Target: Barrier-to-autointegration factor 1, from Bdelloidea: MSSSTTQKFREFMAEPIGDKSIRDVPGIGDVLGTKLSEAGYERAYTLFGKYLLCDKDVEQFQDWIQTQCGANSHQAKSAAQAFADWAEAFI
Starting nanobody, with residues numbered straight along the chain: QVKLEESGGGLVQAGRSLRLSCAASEHLSSFIIMGWFRQAPGKERESVAVIAIEDGHPSYADSVKGRFTISRDNAKKTLYLQMNSLKPEDTAVYYCAAIRRDTKNAMSWGQGTQVTVSS

Computed backbone of the complex, before any changes:
Amino acid sequence: MSSSTTQKFREFMAEPIGDKSIRDVPGIGDVLGTKLSEAGYERAYTLFGKYLLCDKDVEQFQDWIQTQCGANSHQAKSAAQAFADWAEAFI
Amino acid sequence: QVKLEESGGGLVQAGRSLRLSCAASEHLSSFIIMGWFRQAPGKERESVAVIAIEDGHPSYADSVKGRFTISRDNAKKTLYLQMNSLKPEDTAVYYCAAIRRDTKNAMSWGQGTQVTVSS
């Protein structure tokens, strides 16, 4: 049932986070990625660290990313879901 | 098996400082993230600070920003938490944790070290 999962989301989940760019995170494209990189979040694992700081409060992470780089609620939810699913699969 | 051993906890007066250490059984490059978590009696475990190992980027819970500093020493395979301006609210068992790069069930925890901050 791949039609309900974007290619970006599928690729993110297919392997450990490793060296992935911030722009590989679902919901994070060129515009948001540039803003996050300028704030020191160049790699997906760096942003994952921030997600872990909000580990029981997904809304806190979503609010933070919206404030940090101007993500809308859909983009913020996509990033949070990708990290939550990754954590479920690999932790 | 990764082993993480915390040390440096104790009883201190409010306003004072402590430095926690966490010795890892392998080189820190094996991890993507290491961090400190804490659990006060009757409360859920919460994140305090994490560090992305390769680039050294730290993140902090709002309650400790400006007071706590996370760092690591790759040569000594050790993670640190410098805790300044301690408050009674910082009283908890502090746990070191690490997330391995490339395995399922990648999260490892230390045994915990007690920090008690008295007024």

Nothing here was measured: the structures are computed, and each edit's effect was judged by comparing how favorably a predictive model rated the interfaces, so whether any of these designs really binds is unknown.

## D55A

The first edit was in CDR2, where the binder's D55 made a hydrogen bond to the target's T46. Alanine replaced that charged, polar side chain with a single methyl group. The design was a far poorer predicted binder than the parent sequence, which stayed as it was. The model no longer placed residue 55 with any confidence, so there were no new contacts to read. Alanine's side chain cannot hydrogen-bond, and that loss may be part of the reason.

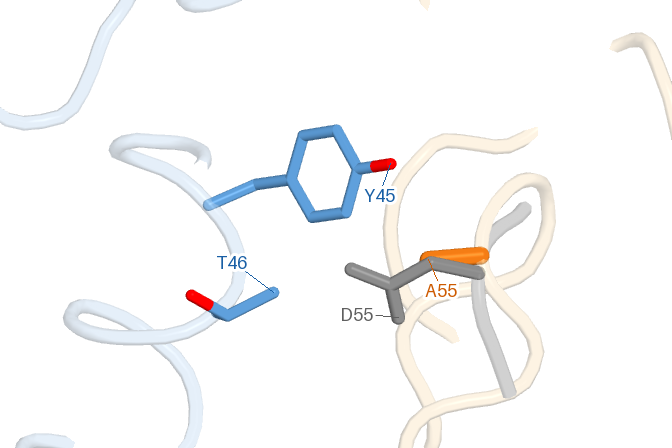
Close-up of D55A, with the old side chain in gray, the new one in orange and the target's Y45 and T46 in blue. In every panel, a dashed line is a polar contact in that particular model; the description keeps to bonds found in a majority of the models.

## V50F

V50, also in CDR2, packed against the target's G49 and L53. The edit put a much larger aromatic ring in its place. In the prediction this design came out behind the parent sequence, and the edit was dropped. F50 still sat on L53 and added L52, but gave up G49. Around it, I33 lost its packing on L52, D55 its hydrogen bond to T46, and H57 its contact with Y41. The ring was perhaps too bulky for this spot, costing its neighbors more than it gained.

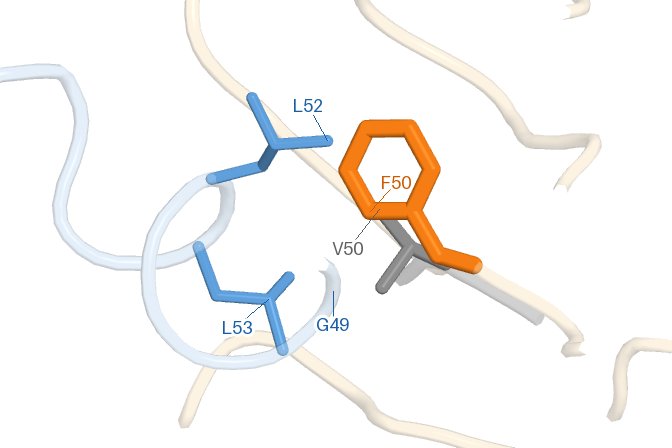
Close-up of V50F, with the target's G49, L52 and L53.

## S59L

S59 lies near the end of CDR2, where its small, polar side chain rested on the target's L53. Leucine is larger and greasy. With this edit the design was a better predicted binder, and S59L became part of the parent sequence. L59 kept L53 and also reached Y41, G49 and K50. Some polar contacts disappeared: S47 no longer bonded to the backbone of L52, nor D55 to T46, and H57 came away from Y41. The likely gain was more nonpolar surface buried against the target, enough to outweigh those losses.

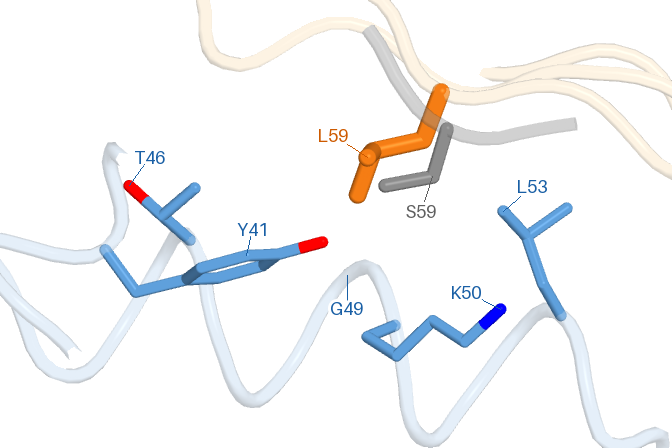
Close-up of S59L, with the target's Y41, T46, G49, K50 and L53.

## K104R

In CDR3 of the new parent sequence, K104 hydrogen-bonded to the backbone of the target's M13 and packed on W86. Arginine kept the positive charge on a larger head group. The prediction put the two level, so the lysine stayed. R104 had no steady contact with the target, while nearby M107 now packed on I91. Since charge was conserved and the old contacts could go without a visible penalty, they were probably not contributing much.

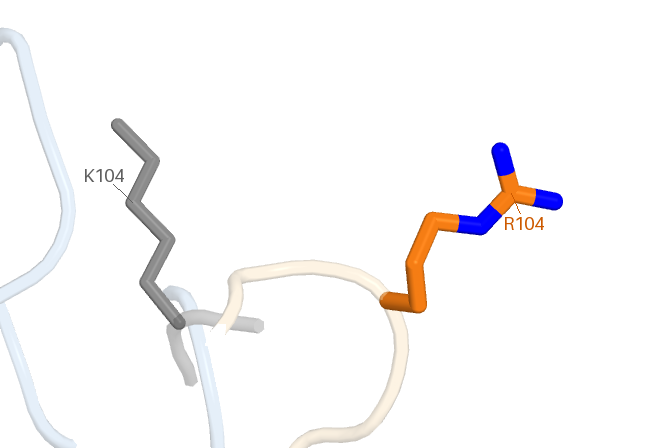
Close-up of K104R, with the old binder laid onto the new pose.

## L59M/D102R/A106F

Three edits were made together. L59 packed on the target's Y41, G49, K50 and L53; in CDR3, D102 just grazed P16 and A106 just grazed F90. The changes brought in a flexible methionine, a reversed charge and a large aromatic ring. The design was neither better nor poorer as a predicted binder, and none of the edits was kept. M59 exchanged Y41 for T46, R102 still only brushed P16, and F106 packed on P16, W86 and F90. H57 regained Y41. The extra aromatic contact brought no net gain, though gains and losses among the three edits may have canceled.

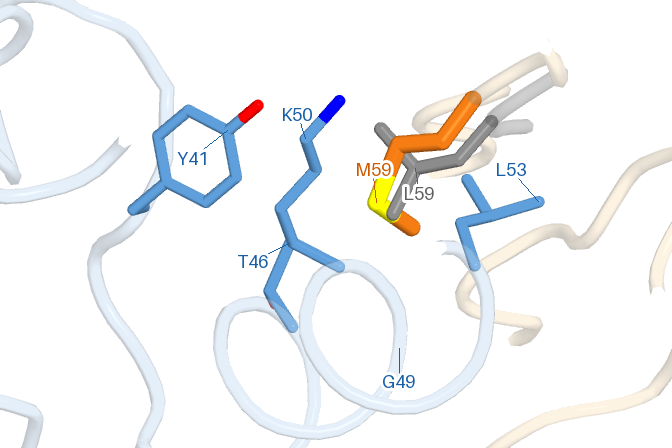
Close-up of L59M, with the target's Y41, T46, G49, K50 and L53.

## A52P

A52 sits in the middle of CDR2, where its methyl group packed on the target's Y45. Proline is a little larger and makes the backbone more rigid. This design came out behind the parent sequence, which kept its alanine. P52 held on to Y45 and added T46, and M107 picked up I91, but H57 lost T46 and L59 lost Y41. The local contacts alone would not suggest a poorer result; the stiffer backbone may have disturbed the neighboring CDR2 residues.

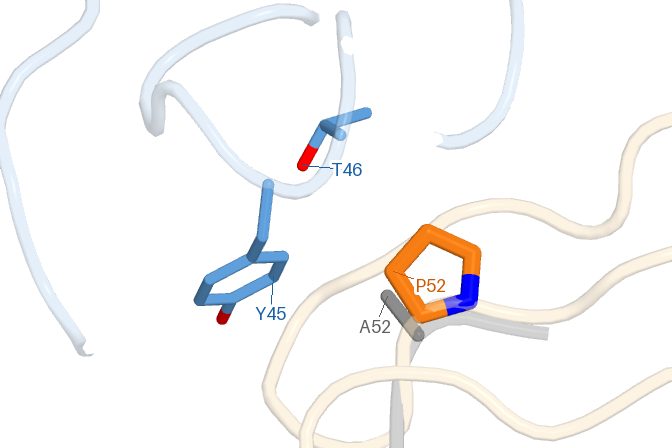
Close-up of A52P, with the target's Y45 and T46.

## I99Y

I99, at the start of CDR3, packed on the target's F48. Tyrosine offered an aromatic ring with a polar hydroxyl in place of a compact aliphatic chain. The outcome was a tie with the parent sequence, and isoleucine was retained. Y99 kept F48 and extended to W86 and F90, both aromatic. More contacts did not mean a better prediction here, and the contacts don't show what offset them.

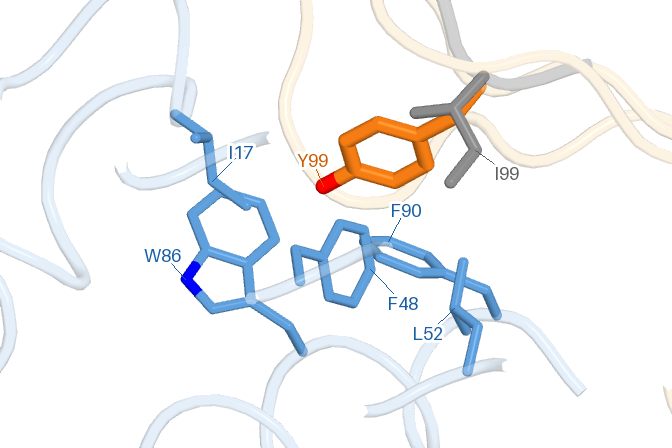
Close-up of I99Y, with the target's I17, F48, L52, W86 and F90.

## E54V

E54 in CDR2 carried a negative charge close to another, the target's D19. Valine removed the charge and left a small nonpolar side chain. The predicted binding was essentially unchanged, so E54 remained. V54 only skimmed Y45. Relieving a repulsion might have been expected to help, but the clash of charges was perhaps weak, or valine gave too little in return.

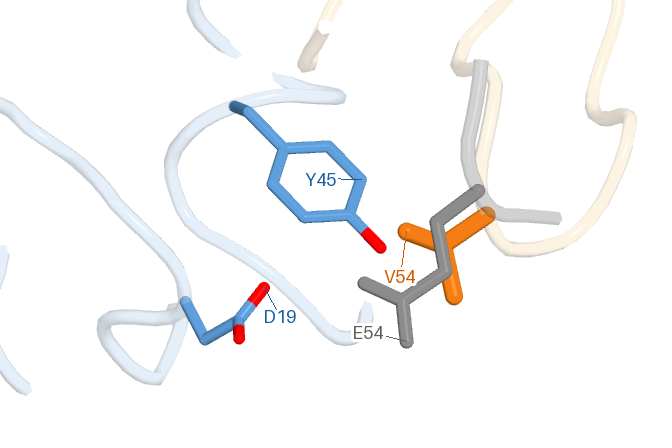
Close-up of E54V, with the target's D19 and Y45.

## I33L

I33 in CDR1 packed on the target's L52. Leucine has the same size and the same greasy character, but branches at a different point. That made for a better predicted binder, and I33L joined S59L in the parent sequence. L33 packed on F48 and G49 instead of L52. In CDR3, K104 now packed on F90, and N105 and A106 each formed a backbone-to-backbone hydrogen bond with F90. The altered shape may have let CDR1 and CDR3 settle together more favorably.

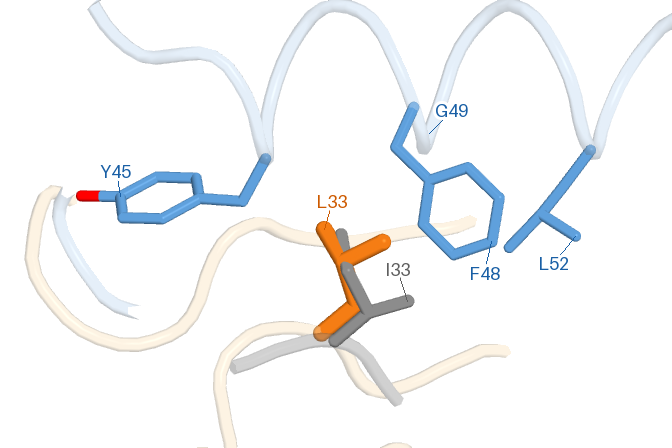
Close-up of I33L, with the target's Y45, F48, G49 and L52.

## L33Q/V50L/N105L

This design changed all three variable loops' neighborhood at once. L33 packed on the target's F48 and G49, V50 on L53, and N105 shared its backbone hydrogen bond with F90. The replacements were a polar glutamine and two leucines. It was a far poorer predicted binder, and the parent sequence stood. Q33 made only glancing contact with Y45, T46 and G49. L50 gained G49 and L52, while L105 packed on F90 but lost the backbone bond. H57 and L59 also lost contacts. A polar side chain on a greasy patch is a plausible culprit, but the three edits can't be separated.

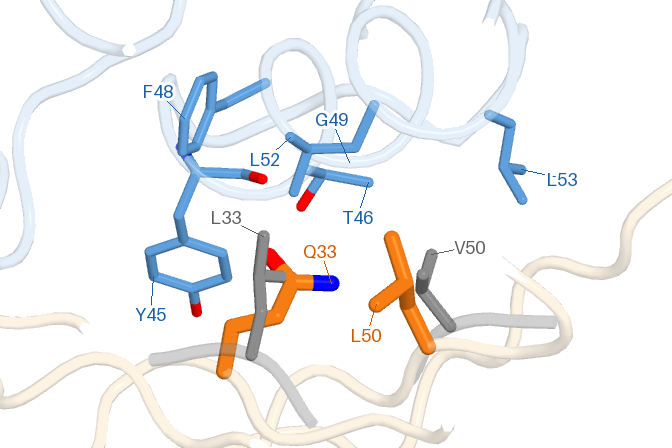
Close-up of L33Q and V50L, with the target's Y45, T46, F48, G49, L52 and L53.

## L33F/R101Q/A106V

Again L33 was edited, this time to a bulky aromatic. Alongside it, R101, which formed a salt bridge with the target's D19, became neutral glutamine, and A106, backbone-bonded to F90, became the larger valine. This design fell far behind in the prediction, and nothing was carried forward. None of the three new residues was placed confidently. Losing the charge pair with D19 may have contributed, but the result belongs to the combination.

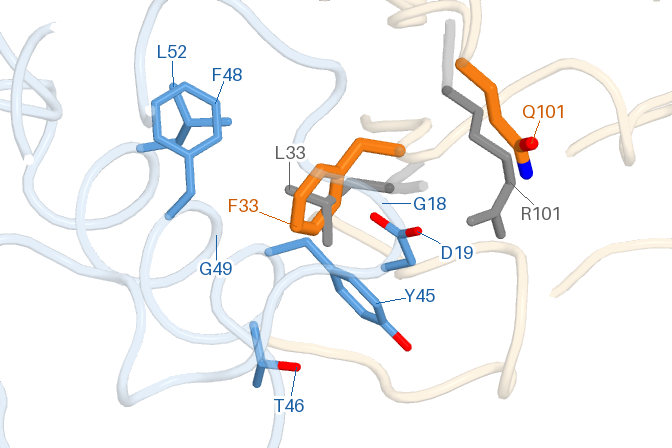
Close-up of L33F and R101Q, with the target's G18, D19, Y45, T46, F48, G49 and L52.

## I99Y/A106F/M107Y

Three aromatic residues entered CDR3 together. Before the edits, I99 packed on the target's F48, A106 held a backbone hydrogen bond with F90, and M107 packed on I91. The outcome was a much poorer predicted binder, so the parent sequence was unchanged. Y99 touched F48, W86, F90 and I91, and F106 touched F90 and I91, but Y107 found no steady partner. The backbone bonds from N105 and A106 to F90 both vanished. Fitting in so much bulk may have cost the loop its backbone pairing.

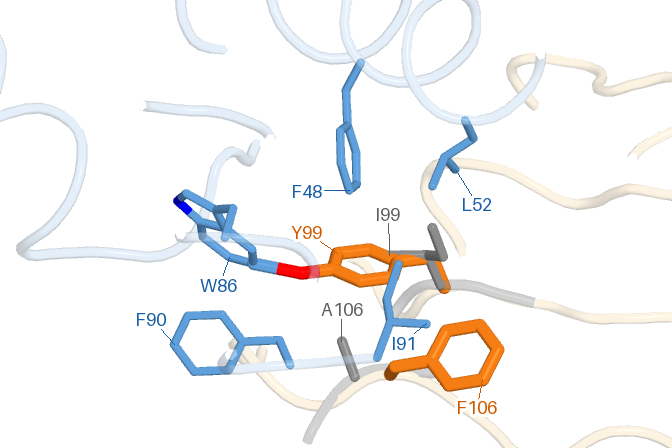
Close-up of I99Y and A106F, with the target's F48, L52, W86, F90 and I91.

## I32F/I99L/A106P

I32 in CDR1 packed on the target's G18 and Y45, I99 on F48, and A106 kept its backbone bond with F90. The edits introduced a larger ring, a reshaped aliphatic chain and a proline. Prediction placed this design far behind the parent sequence, which was retained. F32 lost Y45, while L99 added W86 and I91 to F48. P106 only skimmed F90 and I91, and the backbone bonds at both 105 and 106 were gone. Proline has less capacity for backbone hydrogen bonding, a possible factor among the three changes.

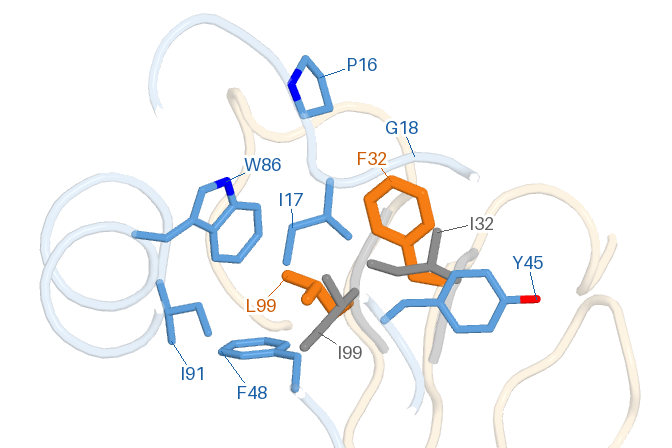
Close-up of I32F and I99L, with the target's P16, I17, G18, Y45, F48 and W86, and I91.

## T103R

T103 in CDR3 was at the edge of the interface, just touching the target's P16. Arginine added length and a positive charge. The design matched the parent sequence in the prediction, and threonine stayed. R103 had the same slight contact with P16 and nothing more, which fits a side chain that largely remains outside the interface.

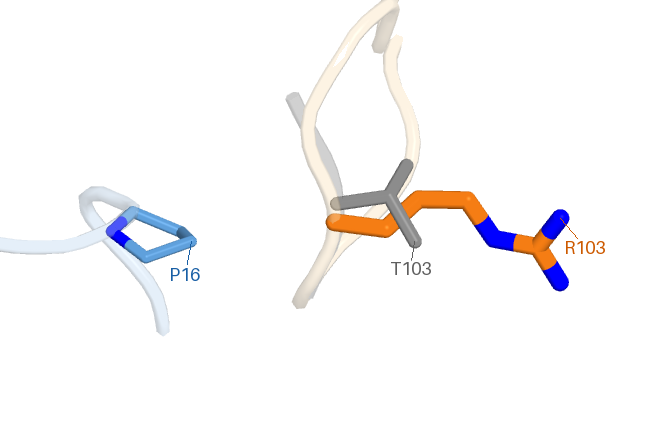
Close-up of T103R, with the target's P16.

## V50L/R101Q/D102Y

V50 packed on the target's L53, R101 paired with D19, and D102 brushed P16. The edits enlarged the first, neutralized the second and made the third aromatic. Together they gave a poorer predicted binder, and the parent sequence held. L50 reached G49, L52 and L53, and both Q101 and Y102 packed on G18. Against that, the salt bridge was lost, L33 and I99 left F48, and L59 left K50. Loss of the charge pair is a reasonable suspect, though not an isolated one.

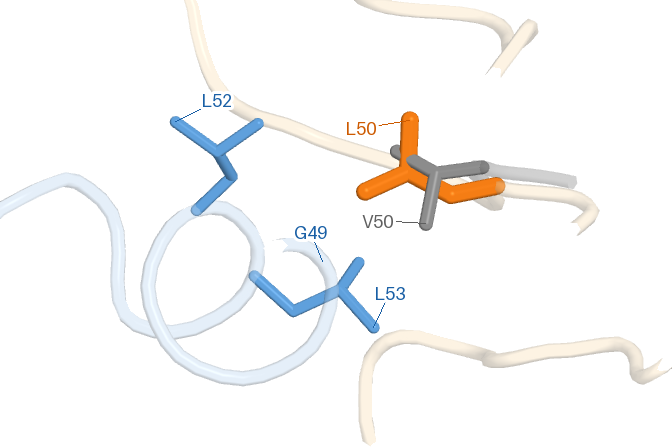
Close-up of V50L, with the target's G49, L52 and L53.

## R100Y/T103R/K104R

All three edits lay in CDR3. R100 had no steady contact with the target, T103 lightly touched P16, and K104 packed on F90. This design came out ahead in the prediction, and all three edits entered the parent sequence. Y100 still had no steady contact, R103 lightly touched F90 as well as P16, and R104 kept its packing on F90. So few new contacts don't explain the gain. T103R alone had made no difference, nor had K104R in an earlier parent sequence; R100Y was never tried by itself.

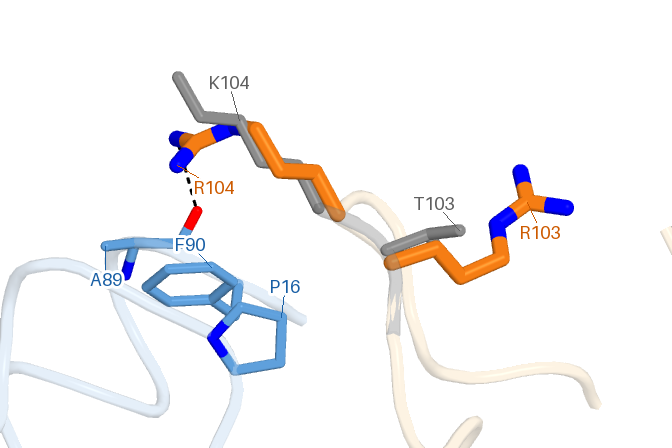
Close-up of K104R and T103R, with the target's P16, A89 and F90.

## R101Q

Here R101 was edited alone. Its salt bridge with the target's D19 gave way to glutamine, which is polar but uncharged. The result was a poorer predicted binder, and the arginine was kept. Q101 had only faint contact with P16, I17 and G18. Elsewhere I32 gained I17, and D55 gained a hydrogen bond and packing with Y45, yet these didn't compensate. The missing charge pair is the likeliest reason.

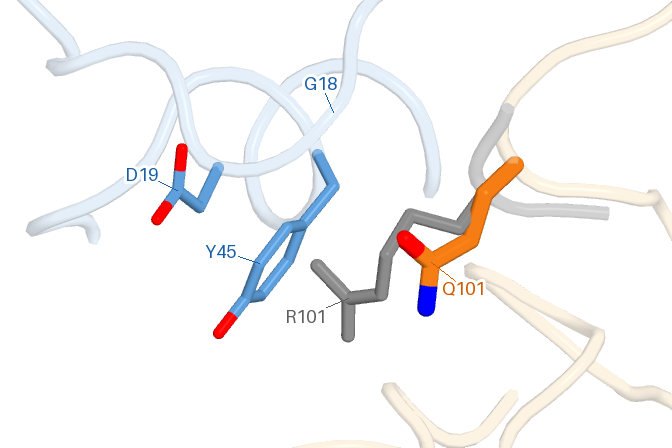
Close-up of R101Q, with the target's G18, D19 and Y45.

## What this target wants from a binder

The best design overall carried I33L, S59L, R100Y, T103R and K104R, and was a far better predicted binder than the starting nanobody: QVKLEESGGGLVQAGRSLRLSCAASEHLSSFILMGWFRQAPGKERESVAVIAIEDGHPLYADSVKGRFTISRDNAKKTLYLQMNSLKPEDTAVYYCAAIYRDRRNAMSWGQGTQVTVSS

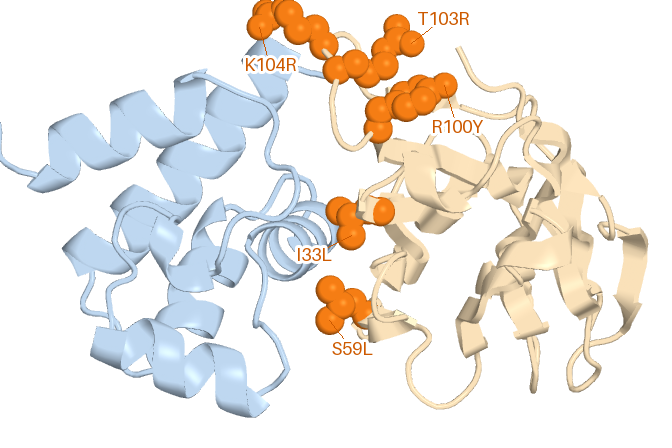
The whole final complex, with the target in pale blue, the binder in pale orange and the side chains that differ from the start as orange spheres.

The predictions favor a greasy center with a few well-placed polar contacts around it. At 59, leucine against Y41, G49, K50 and L53 was preferred to serine. At 33, leucine was preferred to isoleucine, while glutamine and phenylalanine appeared only in combinations that fell far behind. Position 50 seems to want valine's modest size: phenylalanine alone was poorer, and leucine was present in two poorer combinations. At 52, alanine beat proline.

Among charged residues, R101 has the clearest case, since neutralizing it alone cost predicted binding; a positive charge facing D19 is worth keeping. D55 also mattered greatly, although its bond to T46 came and went in good designs, so that one contact is not the whole story. E54, close to D19, could be neutralized without gain or loss.

In CDR3, the backbone bonds of N105 and A106 with F90 look worth protecting. Designs that lost them did much worse, but always with several edits at once. Extra aromatic bulk is no sure gain: tyrosine at 99 was neutral alone, and crowding in more rings went with a much poorer prediction. Arginines at 103 and 104 are acceptable, and helped only alongside Y100, for reasons the contacts leave open.